Student: How does a small helical binder cover a patch of greasy side chains while also satisfying the charged and polar groups around it? That is the problem posed by this site on a DUF6998 domain-containing protein from Pseudomonadota.

The target sequence is: MTLDQESALAAFFKAVDRLEEVGVIRSSRFLGDIGEFLCADAFGTVLVEELRQPGHDGVHDEKRVQIKFNNSPTGNNINLGNPEKYDEVVVVIGPRSKLRESEHQPGEFRFYRFSSSEVRPWRTGNNNFYCAKERIVNCTNKHVIRSGEGAGVL

The starting minibinder is: SSEAERRLNALMREIRESGSQTPEQMVELIMLARQAARDARAAGASSEEVLYIIFYTLALIHEMLEQ

Here is the predicted structure of the unmutated complex.
Amino acid sequence: MTLDQESALAAFFKAVDRLEEVGVIRSSRFLGDIGEFLCADAFGTVLVEELRQPGHDGVHDEKRVQIKFNNSPTGNNINLGNPEKYDEVVVVIGPRSKLRESEHQPGEFRFYRFSSSEVRPWRTGNNNFYCAKERIVNCTNKHVIRSGEGAGVL
Amino acid sequence: SSEAERRLNALMREIRESGSQTPEQMVELIMLARQAARDARAAGASSEEVLYIIFYTLALIHEMLEQ
């Protein structure tokens, strides 16, 4: 990360703390955006609006991936955004998510990958694209990752 | 495991033991997660292992913000 990015994050978290303290916000929806940035940095993924040249090396790093993280015990669906803005959306389900499958064990994170072509038919009358538990259950590209001796102490 | 990963785990432990966190610690979690993910990828870790580092860290931040 650049020094400007670090400084902006620090100011952002200070603002988030203040807004939560005064009761204006209770949301952590911005964590999805941070996840997308970290994925793009680690895998070289670039969001569509950043691409300017057809000659970009797409074999390794051109896949546009959007990340939707959910670990809320009360949420019934996830807004997947506009499938024209990504090649794939990855829905990450934590152990406290209401959308978790019945076999989801403590300490697991489950990754559900949907291509943009899979999501397009889900369009509602308001041009929204939602992932409810039914989509999670029927997903054809599921991944289970659990803490071994890795990063998490939890 | 990389140095960044070890520091990430140590910071997570410190936050859990203290029961509180600062904006500076949240930034450090993100910075360490970024570096640990890059180091793991450079060391040949699978994309699933790299994603785990990122999302485990974000899940912790999410928990801290919901308290």

Tutor: Its second and third helices lie against the target's nonpolar Phe13, Leu38, Phe43 and Phe109, and also reach polar residues such as Asp41 and Asn71. Every structure and binding outcome we discuss is a computed prediction, not a measurement. Each candidate is compared with the parent, the best design so far.

Student: In the binder's third helix, Leu58 touches target Ile34, while His62 hydrogen-bonds to target Ser28 and contacts Leu31 and Asn71. What happens with Leu58 to Pro plus His62 to Tyr?

Tutor: The pair is expected to reduce affinity, and no reliable bound arrangement emerges. Proline lacks the backbone NH that a helix needs, so it may distort this one, though this candidate alone cannot separate the replacements.

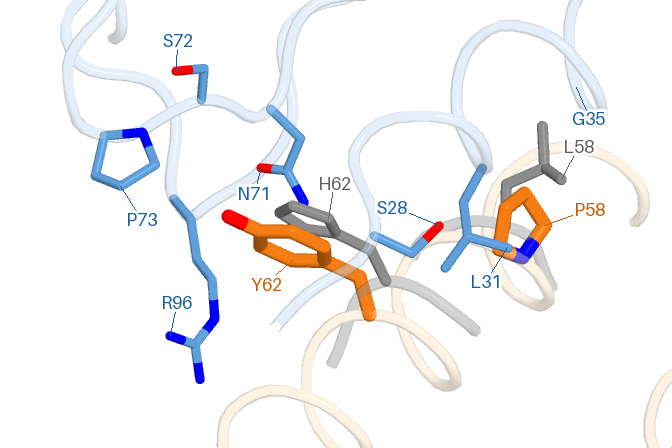
Leu58 to Pro and His62 to Tyr, with old side chains gray, new ones orange, and target residues including Ser28, Leu31 and Asn71 blue. Throughout, dashed lines are the polar contacts of just the one model drawn; the description keeps to bonds found in a majority of the models.

Student: Binder Leu51, in the same helix, rests on target Phe43 and Phe111. What about Leu51 to Val?

Tutor: Predicted affinity is about the same, so the parent stays. Valine still reaches both rings, which suggests that a shorter hydrophobic side chain is enough here.

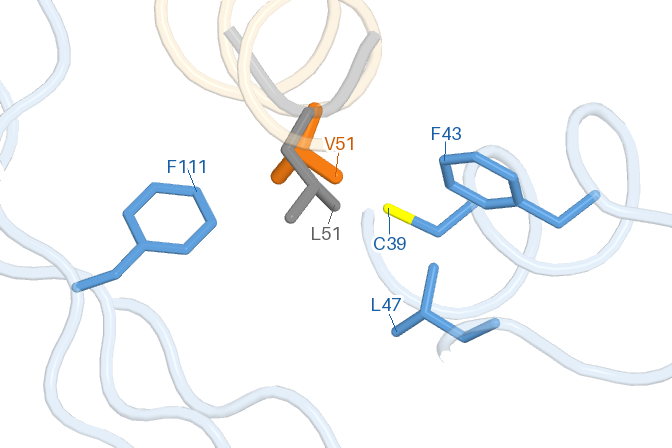
Leu51 to Val beside target Phe43 and Phe111.

Student: In the binder's second helix, Arg38 forms a salt bridge with target Asp41, and Arg41 lies against target Phe43. Suppose we combine Arg38 to Glu with Arg41 to Tyr?

Tutor: That is expected to reduce affinity, and the binder cannot be placed with confidence. Glutamate would put a negative charge near the target's aspartate, turning attraction into repulsion, but the tyrosine may contribute too.

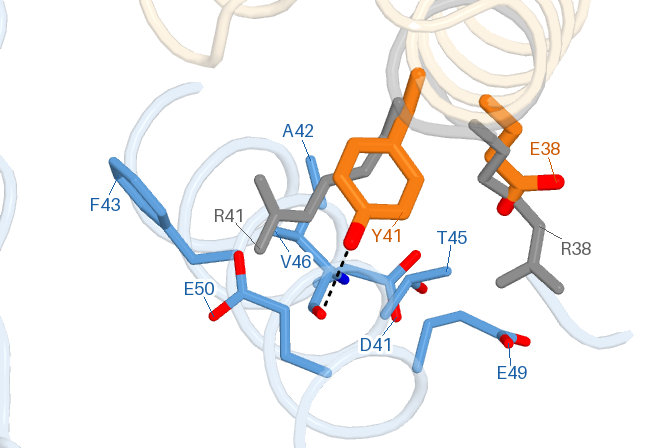
Arg38 to Glu and Arg41 to Tyr near target Asp41, Ala42 and Phe43.

Student: On the third helix, binder Glu48 contacts target Ile145, and binder Ile61 contacts target Leu31. How do Glu48 to Gly and Ile61 to His fare together?

Tutor: Reduced affinity is expected, with no dependable complex to inspect. Glycine may loosen the helix, and histidine may be too polar for a leucine neighbour. Either could be responsible.

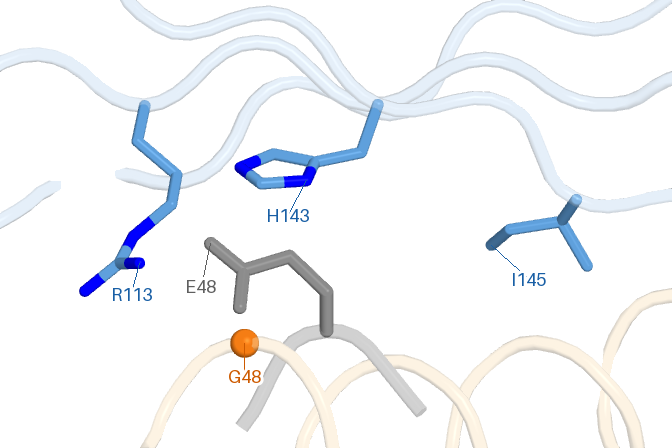
Glu48 to Gly near target Arg113, His143 and Ile145.

Student: What about His62 to Tyr alone, replacing the histidine that hydrogen-bonds to target Ser28?

Tutor: This is expected to enhance affinity, and it becomes the parent. Tyrosine loses that hydrogen bond but still touches target Ser28, Leu31 and Asn71, and adds Phe69 and Phe109. The broader packing may outweigh the lost bond. This also points to proline as the trouble in the earlier pair.

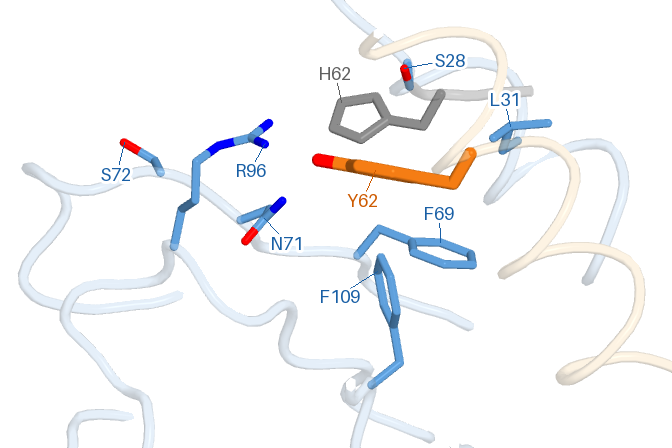
His62 to Tyr among target Ser28, Leu31, Phe69, Asn71 and Phe109.

Student: Binder Arg34, in the second helix, lies against target Met1 and Leu38 and forms a salt bridge with Asp41. What does Arg34 to Val do?

Tutor: It is expected to reduce affinity sharply, leaving no convincing binding mode. Arginine offers a long nonpolar stem and a charged tip, and valine probably lacks the reach for the packing as well as the charge for the salt bridge.

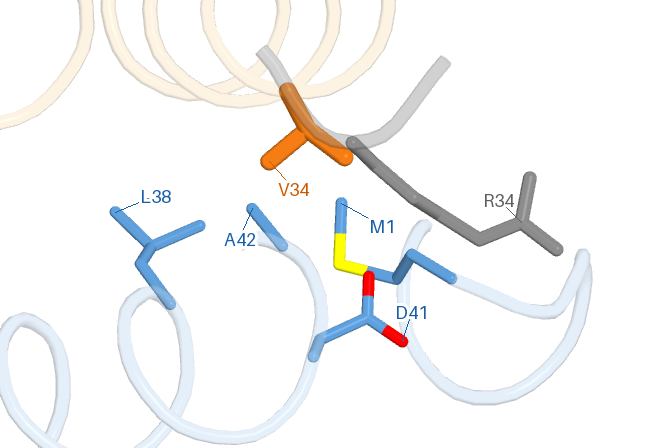
Arg34 to Val beside target Met1, Leu38 and Asp41.

Student: A turn along, binder Ala37 only grazes target Ala42. And Ala37 to Ile?

Tutor: The expectation is reduced affinity. Isoleucine does pack against Ala42, but other contacts rearrange: binder Ile30 leaves target Leu38, and binder Arg41 leaves target Phe43. The extra bulk may nudge the helix out of its seat.

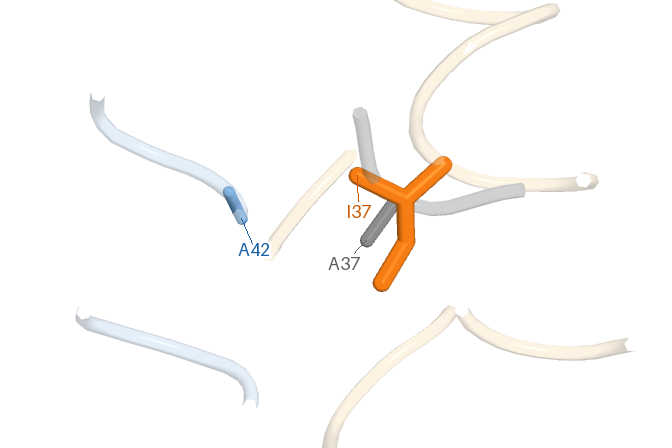
Ala37 to Ile facing target Ala42.

Student: In the binder's first helix, Asn9 touches target Ala151 and Gly152. What follows from Asn9 to Ile?

Tutor: Affinity is expected to be essentially unchanged, and the parent stays. Isoleucine touches target Ala151 and Leu154. These sit at the very end of the target chain, which may be too mobile to reward a change in packing.

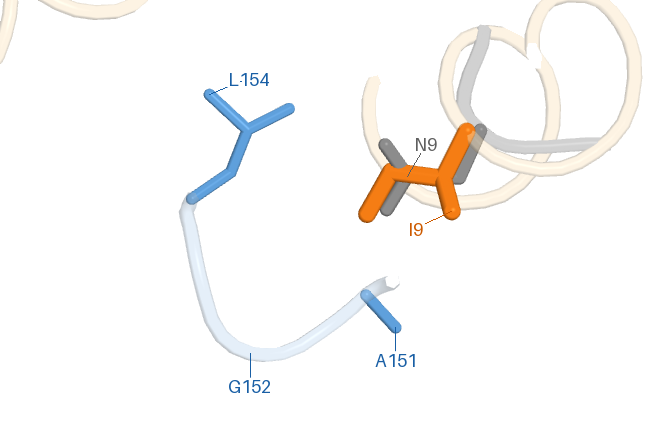
Asn9 to Ile near target Ala151, Gly152 and Leu154.

Student: Binder Tyr56, in the third helix, contacts target Ile145 and Leu154 and hydrogen-bonds to the backbone of Glu149 and Gly150. How does Tyr56 to Arg compare?

Tutor: Enhanced affinity is expected, so Arg56 joins Tyr62 in the parent. Yet the arginine only brushes target Ile145 and Glu149, and binder Tyr52 loses its contact with target Leu154. The contacts do not explain this gain.

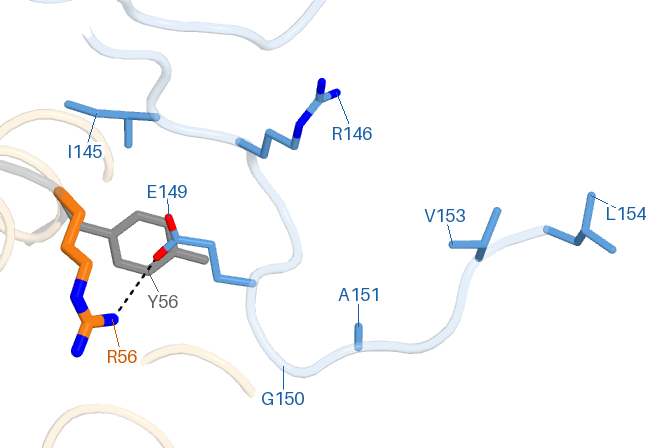
Tyr56 to Arg near target Ile145, Glu149, Gly150 and Leu154.

Student: Binder Ile54 sits against Leu38 and Cys39 on a target helix. What about Ile54 to Trp?

Tutor: A large reduction in affinity is expected, and the binder finds no trustworthy placement. Where two helices meet closely, there is probably no room for tryptophan's double ring.

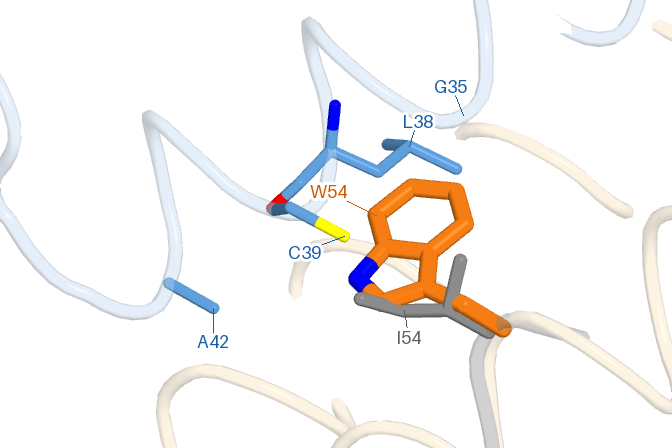
Ile54 to Trp, laid onto the parent's pose, beside target Gly35, Leu38, Cys39 and Ala42.

Student: In this parent, binder Glu48 touches target His143 and hydrogen-bonds to it. What is the effect of Glu48 to Trp?

Tutor: It is expected to reduce affinity. Tryptophan spreads over target Phe111, Arg113 and His143, but the hydrogen bond to His143 goes. Near a histidine and an arginine, an acidic group may be worth more at this position than added surface.

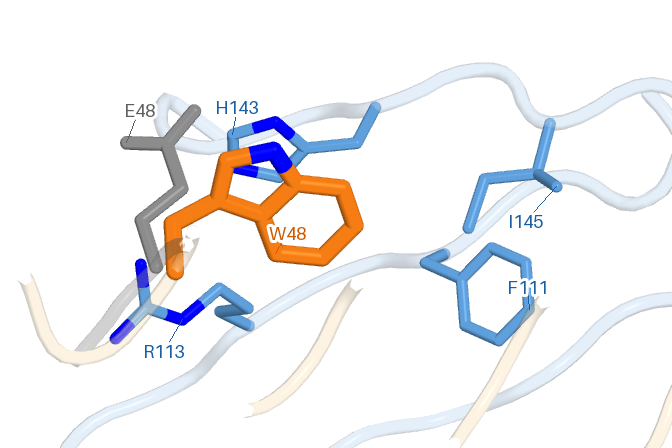
Glu48 to Trp near target Phe111, Arg113 and His143.

Student: Binder Leu58 now rests against target Phe69. How does Leu58 to Tyr turn out?

Tutor: That replacement is expected to reduce affinity greatly, and the predicted complex is too uncertain to read. Tyrosine is longer, more rigid and tipped with a hydroxyl, so it may fit poorly in a nonpolar space that accommodates leucine.

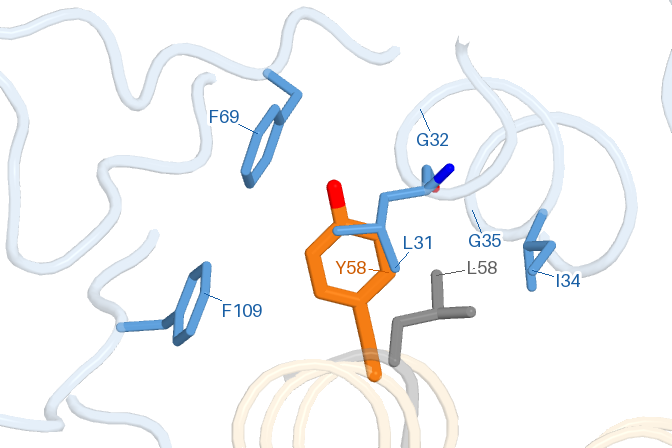
Leu58 to Tyr among target Leu31, Ile34, Gly35 and Phe69.

Student: Binder Tyr62 contacts target Ser28, Leu31, Phe69, Asn71 and Phe109. What happens with Tyr62 to Gln?

Tutor: It is expected to enhance affinity greatly, and Gln62 passes into the parent. Glutamine keeps the contact with target Leu31 and hydrogen-bonds to both the backbone and side chain of Asn71. The binder also shifts, bringing its Glu48, Leu51 and Tyr52 against target Phe111, Ile67 and Phe109, respectively. An amide can both donate and accept hydrogen bonds, and that match to Asn71, with the new seating, plausibly offers more than either ring does.

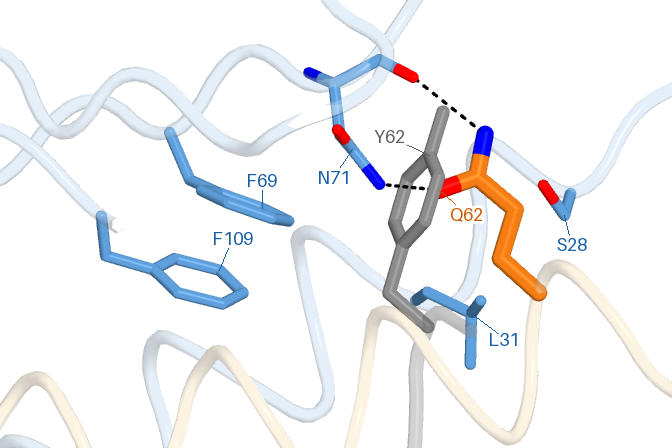
Tyr62 to Gln beside target Leu31, Phe69 and Asn71.

Student: Binder Tyr52 lies on Phe109 and Ile145 in the target's strands. And Tyr52 to Leu?

Tutor: Little change in affinity is expected, so the parent keeps tyrosine. Leucine touches the same partners, suggesting that nonpolar coverage matters more here than the ring or its hydroxyl.

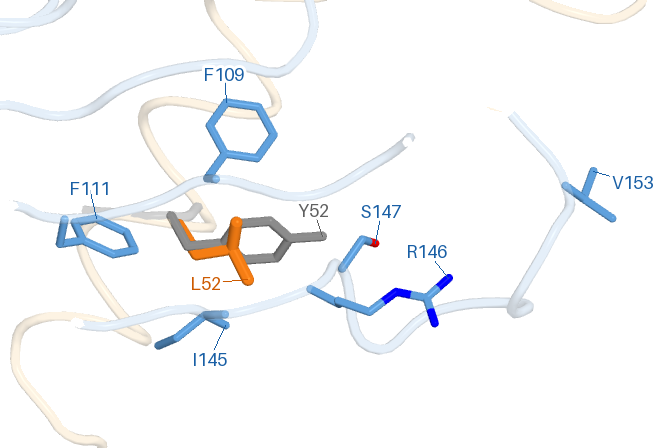
Tyr52 to Leu near target Phe109 and Ile145.

Student: Binder Pro23, early in the second helix, touches target Phe13, Lys14 and Asp17. Binder Leu65, late in the third, touches target Phe30. What about Pro23 to Met with Leu65 to Tyr?

Tutor: Together they are expected to reduce affinity. Methionine contacts target Ala10, Phe13 and Lys14, while tyrosine reaches Phe13, Val16, Glu20 and Phe30 and hydrogen-bonds to Asp17. Binder Glu66 trades its salt bridge with target Arg96 for hydrogen bonds to Ser28. That trade, or losing a proline suited to the start of a helix, might offset the added contacts, but neither replacement can be singled out.

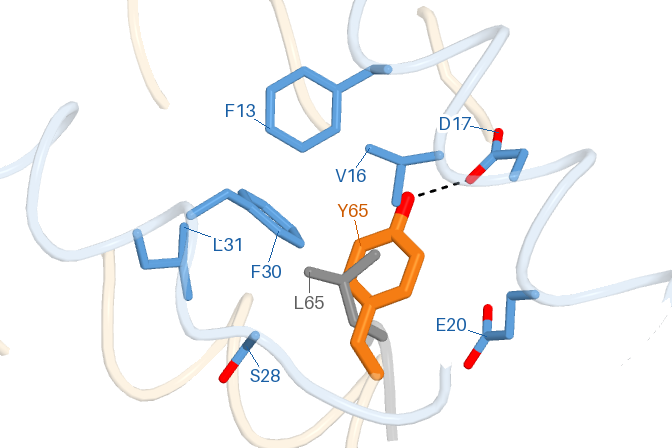
Leu65 to Tyr among target Phe13, Val16, Asp17, Glu20 and Phe30.

Student: Binder Arg41 hydrogen-bonds to the backbone of target Ala42 and touches Phe43, as does binder Ser47 from the third helix in the case of Phe43. How do Arg41 to Asn and Ser47 to Trp fare?

Tutor: The pair is expected to enhance affinity, and both are carried forward. Asparagine preserves the arginine's contacts, while tryptophan spans the target's Phe43, Leu51, Phe111, Arg113 and His143. Binder Glu48 loses a salt bridge to target Arg113 but gains a hydrogen bond to His143. The large ring may help by covering surface that serine cannot reach, although the credit belongs to the pair.

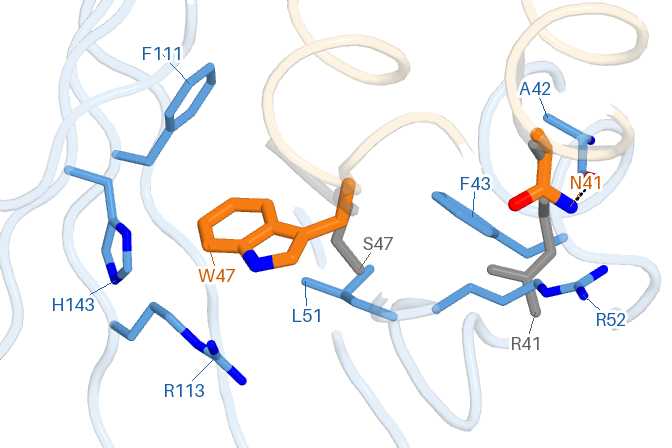
Arg41 to Asn and Ser47 to Trp near target Ala42, Phe43, Phe111, Arg113 and His143.

Student: Which design is best overall?

Tutor: The one carrying Arg41 to Asn, Ser47 to Trp, Tyr56 to Arg and His62 to Gln. Its interface is predicted with confidence, and its expected affinity is far above that of the start.

Its sequence is: SSEAERRLNALMREIRESGSQTPEQMVELIMLARQAARDANAAGASWEEVLYIIFRTLALIQEMLEQ

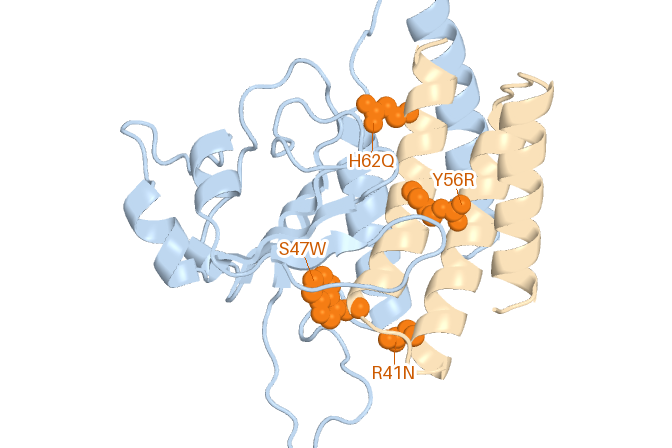
The whole final complex, with the target pale blue, the binder pale orange and the side chains that differ from the start as orange spheres.

Student: So what does this target want from a binder?

Tutor: The predictions favor a hydrophobic centre of closely fitted side chains. Binder Ile30, Ile54 and Leu58 meet the target's helices, and Phe55 reaches its strands. Binder positions 51 and 52 tolerate somewhat smaller nonpolar residues.

Around that centre, they favor matched polar groups on the binder: Arg34 and probably Arg38 for target Asp41, Glu48 for target His143, and especially Gln62 for target Asn71. They also favor Trp47 together with Asn41, and arginine over tyrosine at binder position 56, for reasons that remain unclear.

They disfavor extra bulk at binder positions 37, 54 and 58, tryptophan at 48, proline within the third helix, and a short, uncharged side chain at 34. A larger side chain seems to help only where there is room for it and the nearby polar groups stay well served.